# Nanobody side chains at the surface of a HigA-family antidote protein

The target is the addiction module antidote protein, HigA family, from *Acetobacter orientalis*.

Target sequence: MLSNPRPTSTLTRHHHNPTHPGTLLREDVLPAYGATEANVAAQLGIKAQTLAGILAARQPVTPAIAARLGILFGNGPALWLGLQAQYDRVQYTQATD

Starting nanobody, numbered sequentially along the chain: DVQLVESGGGVVQPGGSLRLSCVASGYINSLAVMGWYRQAPGKEREKVAHIFLAGNINYADSAKGRFTISRDESKNTVYLQMNSLRPEDTAAYYCRAINLGRRGRYWGQGTLVTVSS

In silico complex, binder last:
């Protein structure tokens, strides 16, 4: 089949729809990293249940976890904290509206 | 707005070597992961290797022991050294980058590797 979906995903960028950092981990980072969730949780020094909650966007990336993510992947904590803060700001706005 | 440019593909005999390069440019401050995928004719695109900023590396089983991924941070370039090439390594090879700050997933245009007698 020659149909190749064109990129149509660039039509809207909403700053009020930020991705939870756990979604980024689940969909992009961990598949590239290649370790099991249990192994990643161990490397982060957290319970597997805590990591599962983060990956499901049910639990936040705390400052301690952000620091560990920044070390594990090498990009530092600030990006993880920023993603969580932006996610939290939008959730607060939607809840109060 | 990351651009990825691959080079280094070509035609080699079985047992030969090639070195692929992928240069990243544009908004690259938040790139955490770069790597290589390949797609052989009639097959789905598959992971070959990834490298993280921290130096963590993951290889697909088909690449282990024959391929080496490396990075030159000063040039924002990732390499794939491919040794002991086999006809089944024939594919279009694609560079991929993941930008965590914008949650961007970027692909290059691909470079063709053909391994044949």

All structures here are predicted, and every statement about binding is computed from them rather than measured.

## The CDR loops

Step 1 makes the change G55→S in the binder's CDR2, and predicted affinity is lower than for the starting design. G55 has no stable contact with the target, yet the serine variant cannot be placed reliably. Contacts do not explain this, but the loop may need a backbone conformation that glycine adopts more easily. The starting design remains the incumbent.

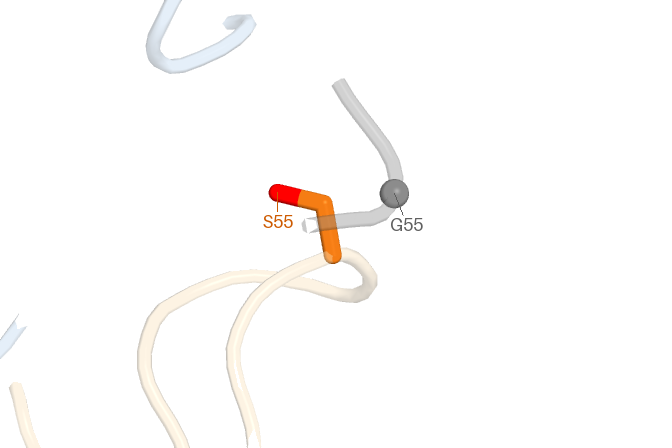
G55→S, with the old side chain gray and the new one orange; target residues, blue in the close-ups, are too distant to be drawn here. The close-ups each come from a single predicted structure, whose polar contacts are dashed; the discussion ignores those that don't recur across predictions.

Step 2 combines A32→L in CDR1 with R103→Q in CDR3, and computed binding goes up. The binder's A32 makes no lasting contact, whereas leucine reaches target V29, F73 and N75. R103 gives up a hydrogen bond to target T19, packing against T19 and L24, and salt bridges with E27 and D28; glutamine holds no persistent contact here. The binder repositions, and its L100 gains target L83. New hydrophobic packing may outweigh the lost charge pairing, but neither change is isolated. Both carry forward.

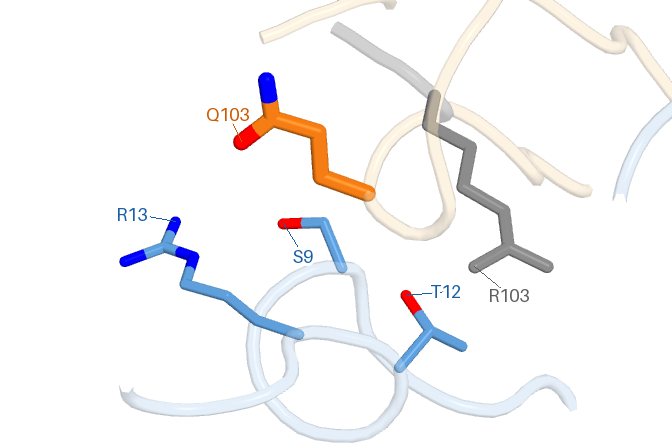
R103→Q, with the old binder superposed on the new pose and target S9, T12 and R13 drawn.

With S30→G in CDR1, step 3 leaves predicted affinity essentially unchanged. Serine rests against target L79, which glycine only grazes, so this contact appears to contribute little. The incumbent keeps S30.

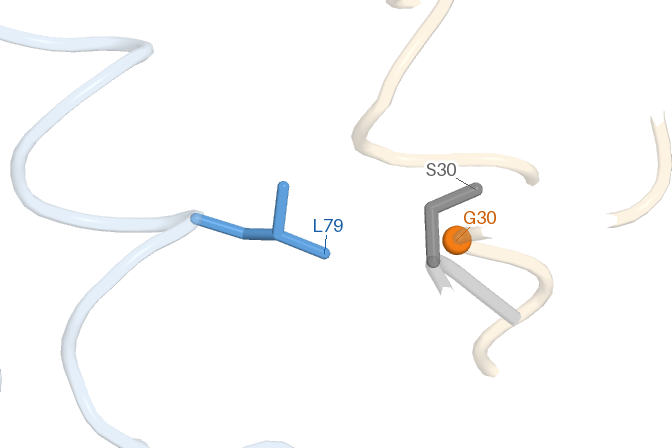
S30→G beside target L79.

Step 4 pairs S30→T with F52→L in CDR2, and the variant is less likely to bind, by the model. In the incumbent, S30 touches target L79, while the F52 ring lies against target V29, A32, Y33 and F73. The variant has no dependable docked structure. Loss of the ring is a plausible cause, although this step cannot separate the changes, and both are discarded.

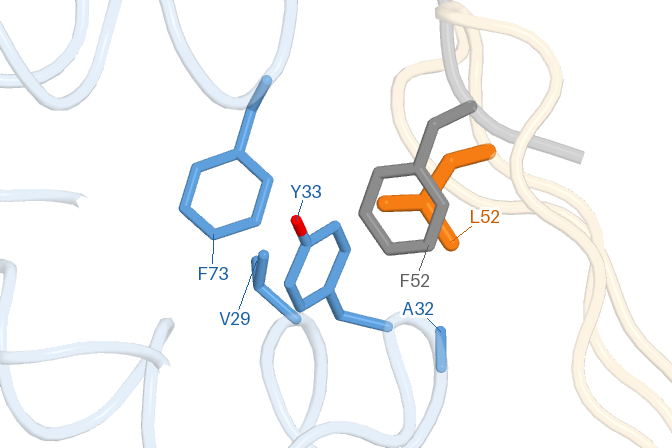
F52→L with target V29, A32, Y33 and F73.

In step 5, I98→F in CDR3, predicted affinity increases sharply. Isoleucine contacts only target D28, while phenylalanine extends to L24 and V29 on the same helical stretch. The larger ring probably covers nonpolar surface that isoleucine cannot reach. The binder settles into a different position, and the gain comes despite its R105 losing a salt bridge with target E27. This variant becomes the incumbent.

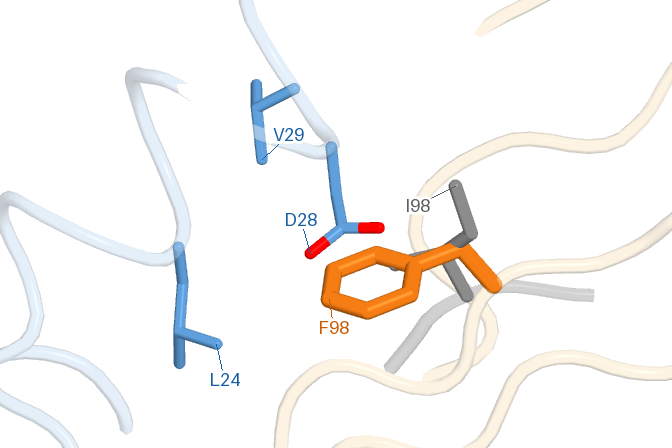
I98→F with target L24, D28 and V29.

## The CDR2 face

Computed binding goes down steeply in step 6, which introduces L53→P. Leucine covers the target loop residues G74 and N75, but proline retains only G74. Other contacts also disappear: binder L32 with target F73, binder F98 with target L24, and binder L100 with target W80. Proline restricts the backbone and lacks an amide hydrogen, so a distorted CDR2 may unseat the neighboring loops. L53 stays.

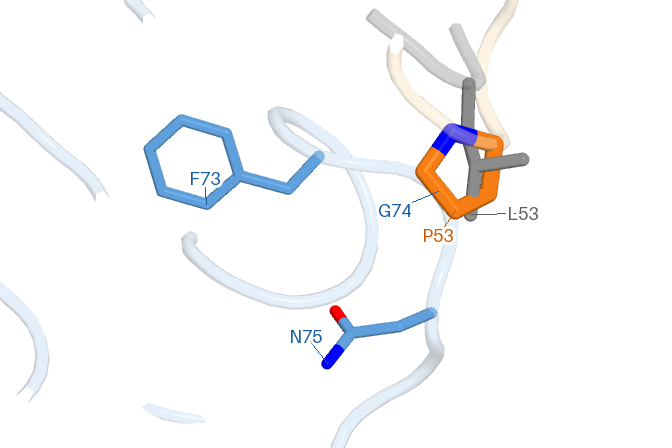
L53→P beside target F73, G74 and N75.

Step 7 introduces N56→Y in CDR2 and G101→Y in CDR3, and predicted affinity is much lower. Like asparagine, Y56 lies against target Y33, and it adds a hydrogen bond to that residue's backbone. Y101 only brushes target L79 and L83, where glycine brushes L79. Binder R105 regains its salt bridge with target E27, while Q103 loses a hydrogen bond to target T19 that it makes in the incumbent. These contacts do not explain so large a drop or identify the responsible tyrosine. Neither is kept.

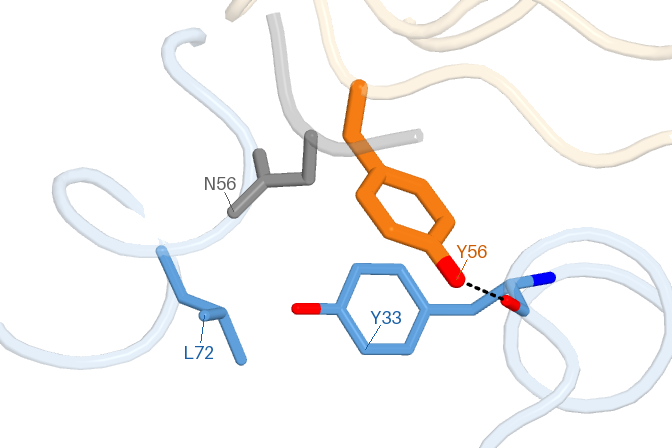
N56→Y with target Y33 and L72.

Step 8 tests F52→L alone, and predicted affinity decreases greatly. The phenylalanine contacts with target V29, A32, Y33 and F73 give way to a complex the model cannot settle on. Because leucine is also hydrophobic, the ring's size and flat shape probably matter between these aromatic target residues. This change could therefore account for the outcome of step 4. F52 is retained.

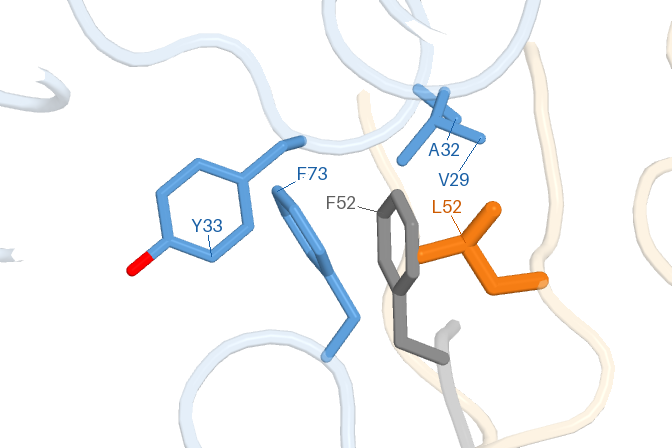
F52→L among target V29, A32, Y33 and F73.

After N56→D in step 9, the nanobody is far less likely to bind, by the model. Asparagine sits against target Y33, whereas the aspartate variant has no reliable placement. The side chains are similar in size, which suggests that the site tolerates a negative charge, or the loss of a hydrogen-bond donor, poorly. The incumbent keeps N56.

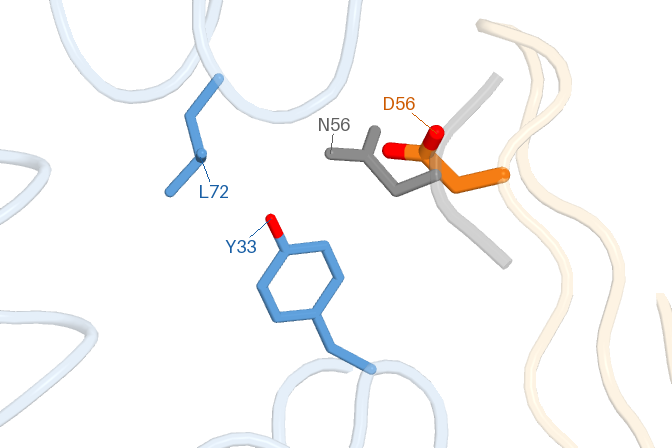
N56→D near target Y33 and L72.

Step 10 makes H50→L, and computed binding goes down markedly. Both side chains contact target A32, so the differences lie elsewhere. Binder N58 gains a hydrogen bond to the backbone of target A32, and binder L100 reaches target L24. However, binder F98 loses target L24 and V29, and binder Q103 loses target L83. Histidine may help hold the arrangement that seats the F98 ring, and it stays.

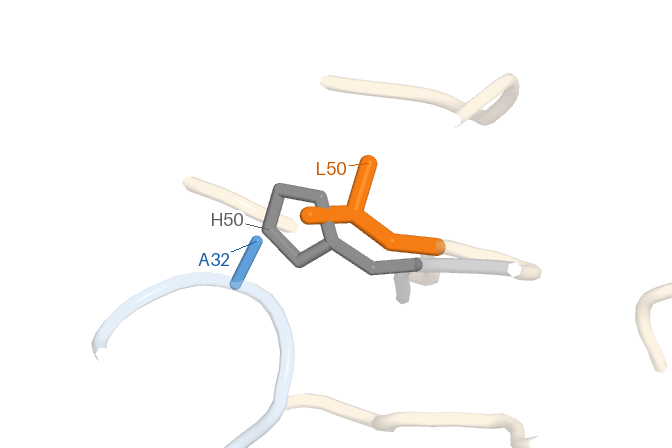
H50→L beside target A32.

Predicted affinity is much lower for A54→I in step 11. Alanine touches target F73 and forms a backbone-to-backbone hydrogen bond with it. Isoleucine contacts F73 and G74 but loses that bond. Binder L53, N58 and Q103 also lose their respective links to target G74, Y33 and T19, although R105 recovers its salt bridge with E27. The branched side chain probably holds the backbones apart, and the change is dropped.

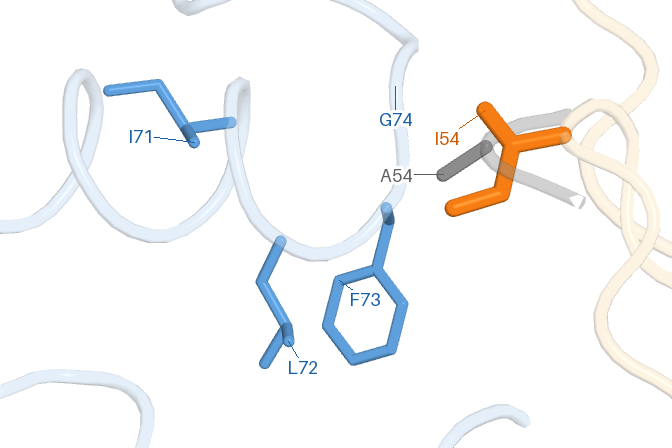
A54→I with target I71, L72, F73 and G74.

## The leucines of CDR1 and CDR3

Step 12 changes binder L32→K, and predicted affinity decreases substantially. Leucine fits against target V29, F73 and N75, while the lysine variant yields no trustworthy pose. Burying a charge on this largely nonpolar patch is probably costly. L32 remains.

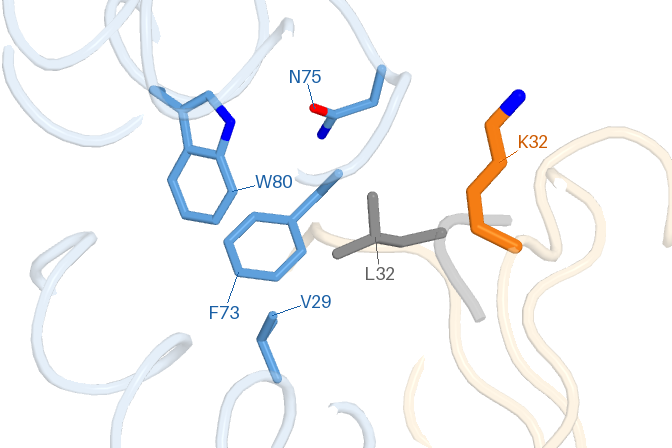
L32→K with target V29, F73, N75 and W80.

With L100→I in step 13, computed binding goes down. Leucine spans target L79, W80 and L83, whereas isoleucine keeps W80 and L83 but misses L79. The isomers differ in where they branch, so shape appears to matter as well as hydrophobicity on this helix. The incumbent is unchanged.

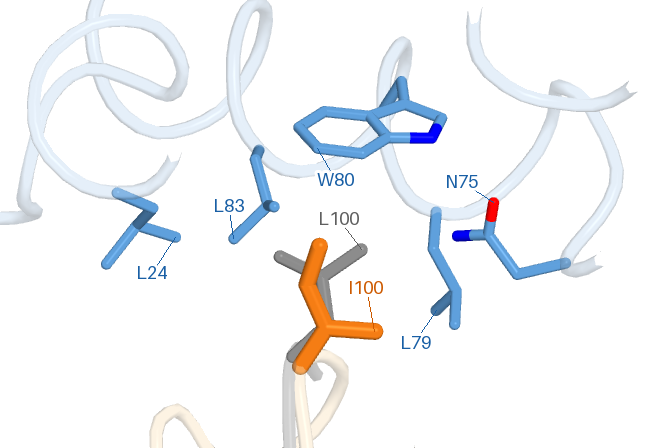
L100→I with target L24, N75, L79, W80 and L83.

## CDR2 beside target L72 and F73

Step 14 combines L53→P with A54→S, and the variant is much less likely to bind, by the model. Leucine's packing against target G74 and N75 and alanine's backbone bond to F73 are lost. Proline only skims F73 and G74, and serine skims those and L72. As the binder moves, its L32 loses target V29, F73 and N75, and new contacts from binder L31, F98 and L100 evidently do not compensate. Proline alone is unfavorable in step 6, so this result says little about serine. The pair is discarded.

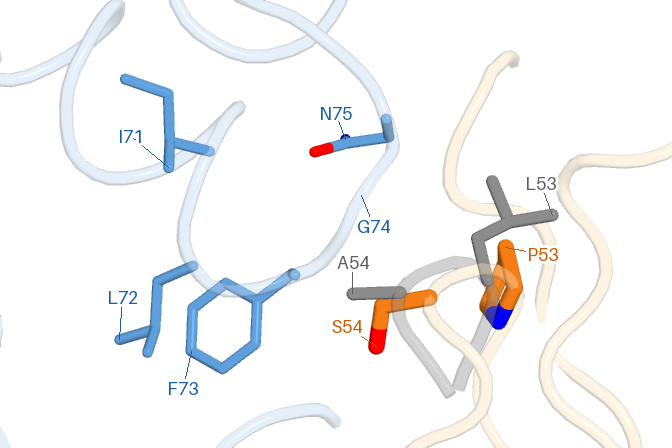
L53→P and A54→S with target I71, L72, F73, G74 and N75.

Step 15 makes A54→S alone, and predicted affinity is higher. Serine preserves alanine's packing and backbone bond with target F73 and adds a hydrogen bond to the backbone of target L72. Binder L53 also gains a backbone bond with F73, and binder N56 bonds to the L72 backbone, while binder Q103 loses target L83. A small hydroxyl side chain appears to fit while satisfying exposed backbone groups at the helix end. This points to proline as the problem in step 14. S54 joins the incumbent.

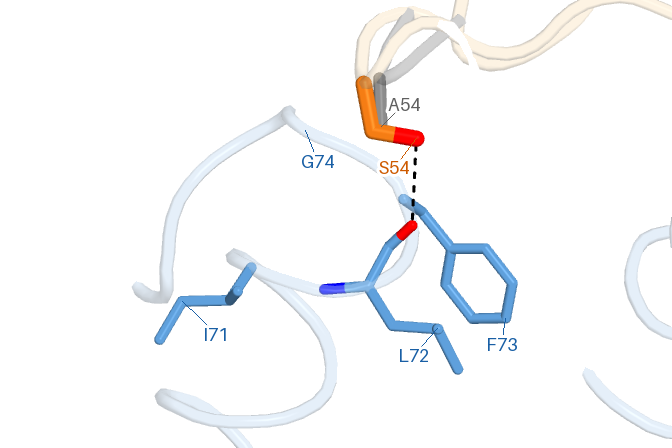
A54→S with target I71, L72, F73 and G74.

For S54→T in step 16, predicted affinity decreases sharply. Threonine still touches target F73 but loses serine's hydrogen bonds to L72 and F73. The neighboring bonds from binder L53 and N56 vanish too, as does L53's contact with target G74, although binder Q103 regains target L83. As with isoleucine, branching next to the backbone probably crowds the site, even with a hydroxyl present. S54 stays.

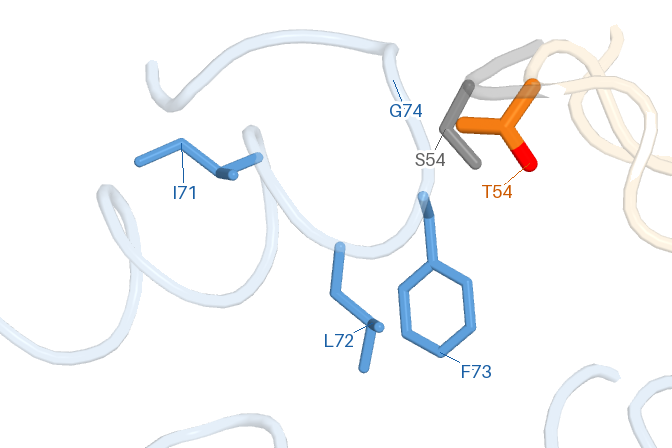
S54→T with target I71, L72, F73 and G74.

Step 17 pairs S54→L with L100→D in CDR3, and computed binding goes down heavily. In the incumbent, S54 bonds to target L72 and F73, and L100 nestles against target L24, L79, W80 and L83. The variant cannot be docked with confidence. Either bulk at position 54 or charge on the hydrophobic patch could be responsible, and neither change is kept.

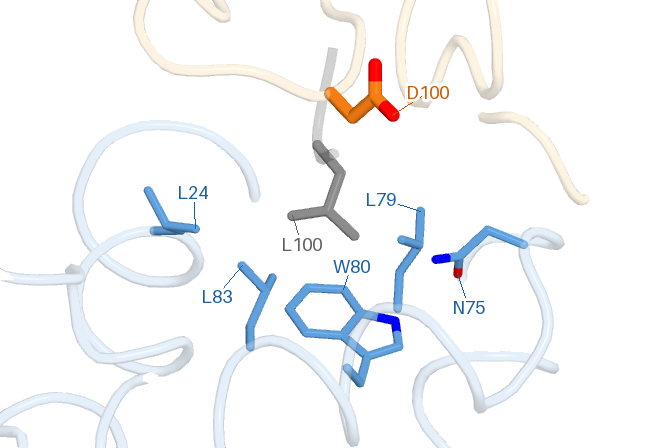
L100→D, with the variant superposed on the earlier design's pose and target L24, N75, L79, W80 and L83 drawn.

## The assembled interface

The best design is the incumbent from step 15, carrying A32→L, A54→S, I98→F and R103→Q. Its predicted affinity is much higher than that of the starting design, and its interface is modelled with confidence.

Final sequence: DVQLVESGGGVVQPGGSLRLSCVASGYINSLLVMGWYRQAPGKEREKVAHIFLSGNINYADSAKGRFTISRDESKNTVYLQMNSLRPEDTAAYYCRAFNLGRQGRYWGQGTLVTVSS

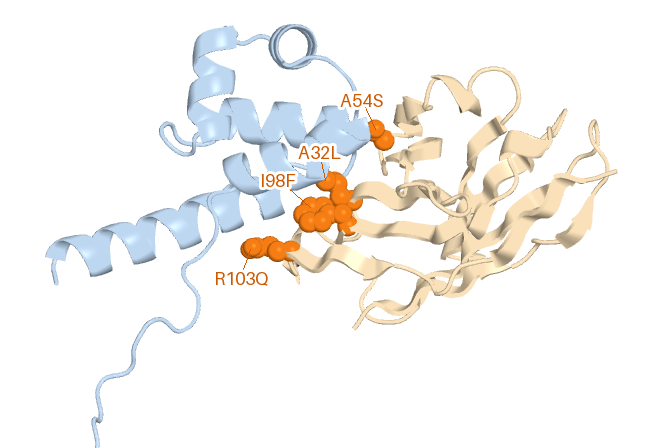
The whole final complex, with the target pale blue, the binder pale orange and the side chains that differ from the start as orange spheres.

The predictions favor well-fitted hydrophobic side chains on this target. Binder F52 supplies an aromatic ring against target V29, A32, Y33 and F73, and binder F98 supplies another against target L24, D28 and V29. Leucine suits binder position 32 beside target F73, position 53 over the G74–N75 loop, and position 100 against L79, W80 and L83.

Near the backbone of target L72 and F73, the predictions favor compact, neutral hydrogen-bonding residues, namely binder S54 and N56, with G55 and H50 retained. Binder R96 and R105 pair with target D28, and binder Q103 bonds to target T19, although their individual contributions are untested. The changes to avoid, by the model, are proline at binder position 53, branched side chains at 54, lysine at 32, aspartate at 56, and leucine in place of the ring at 50 or 52.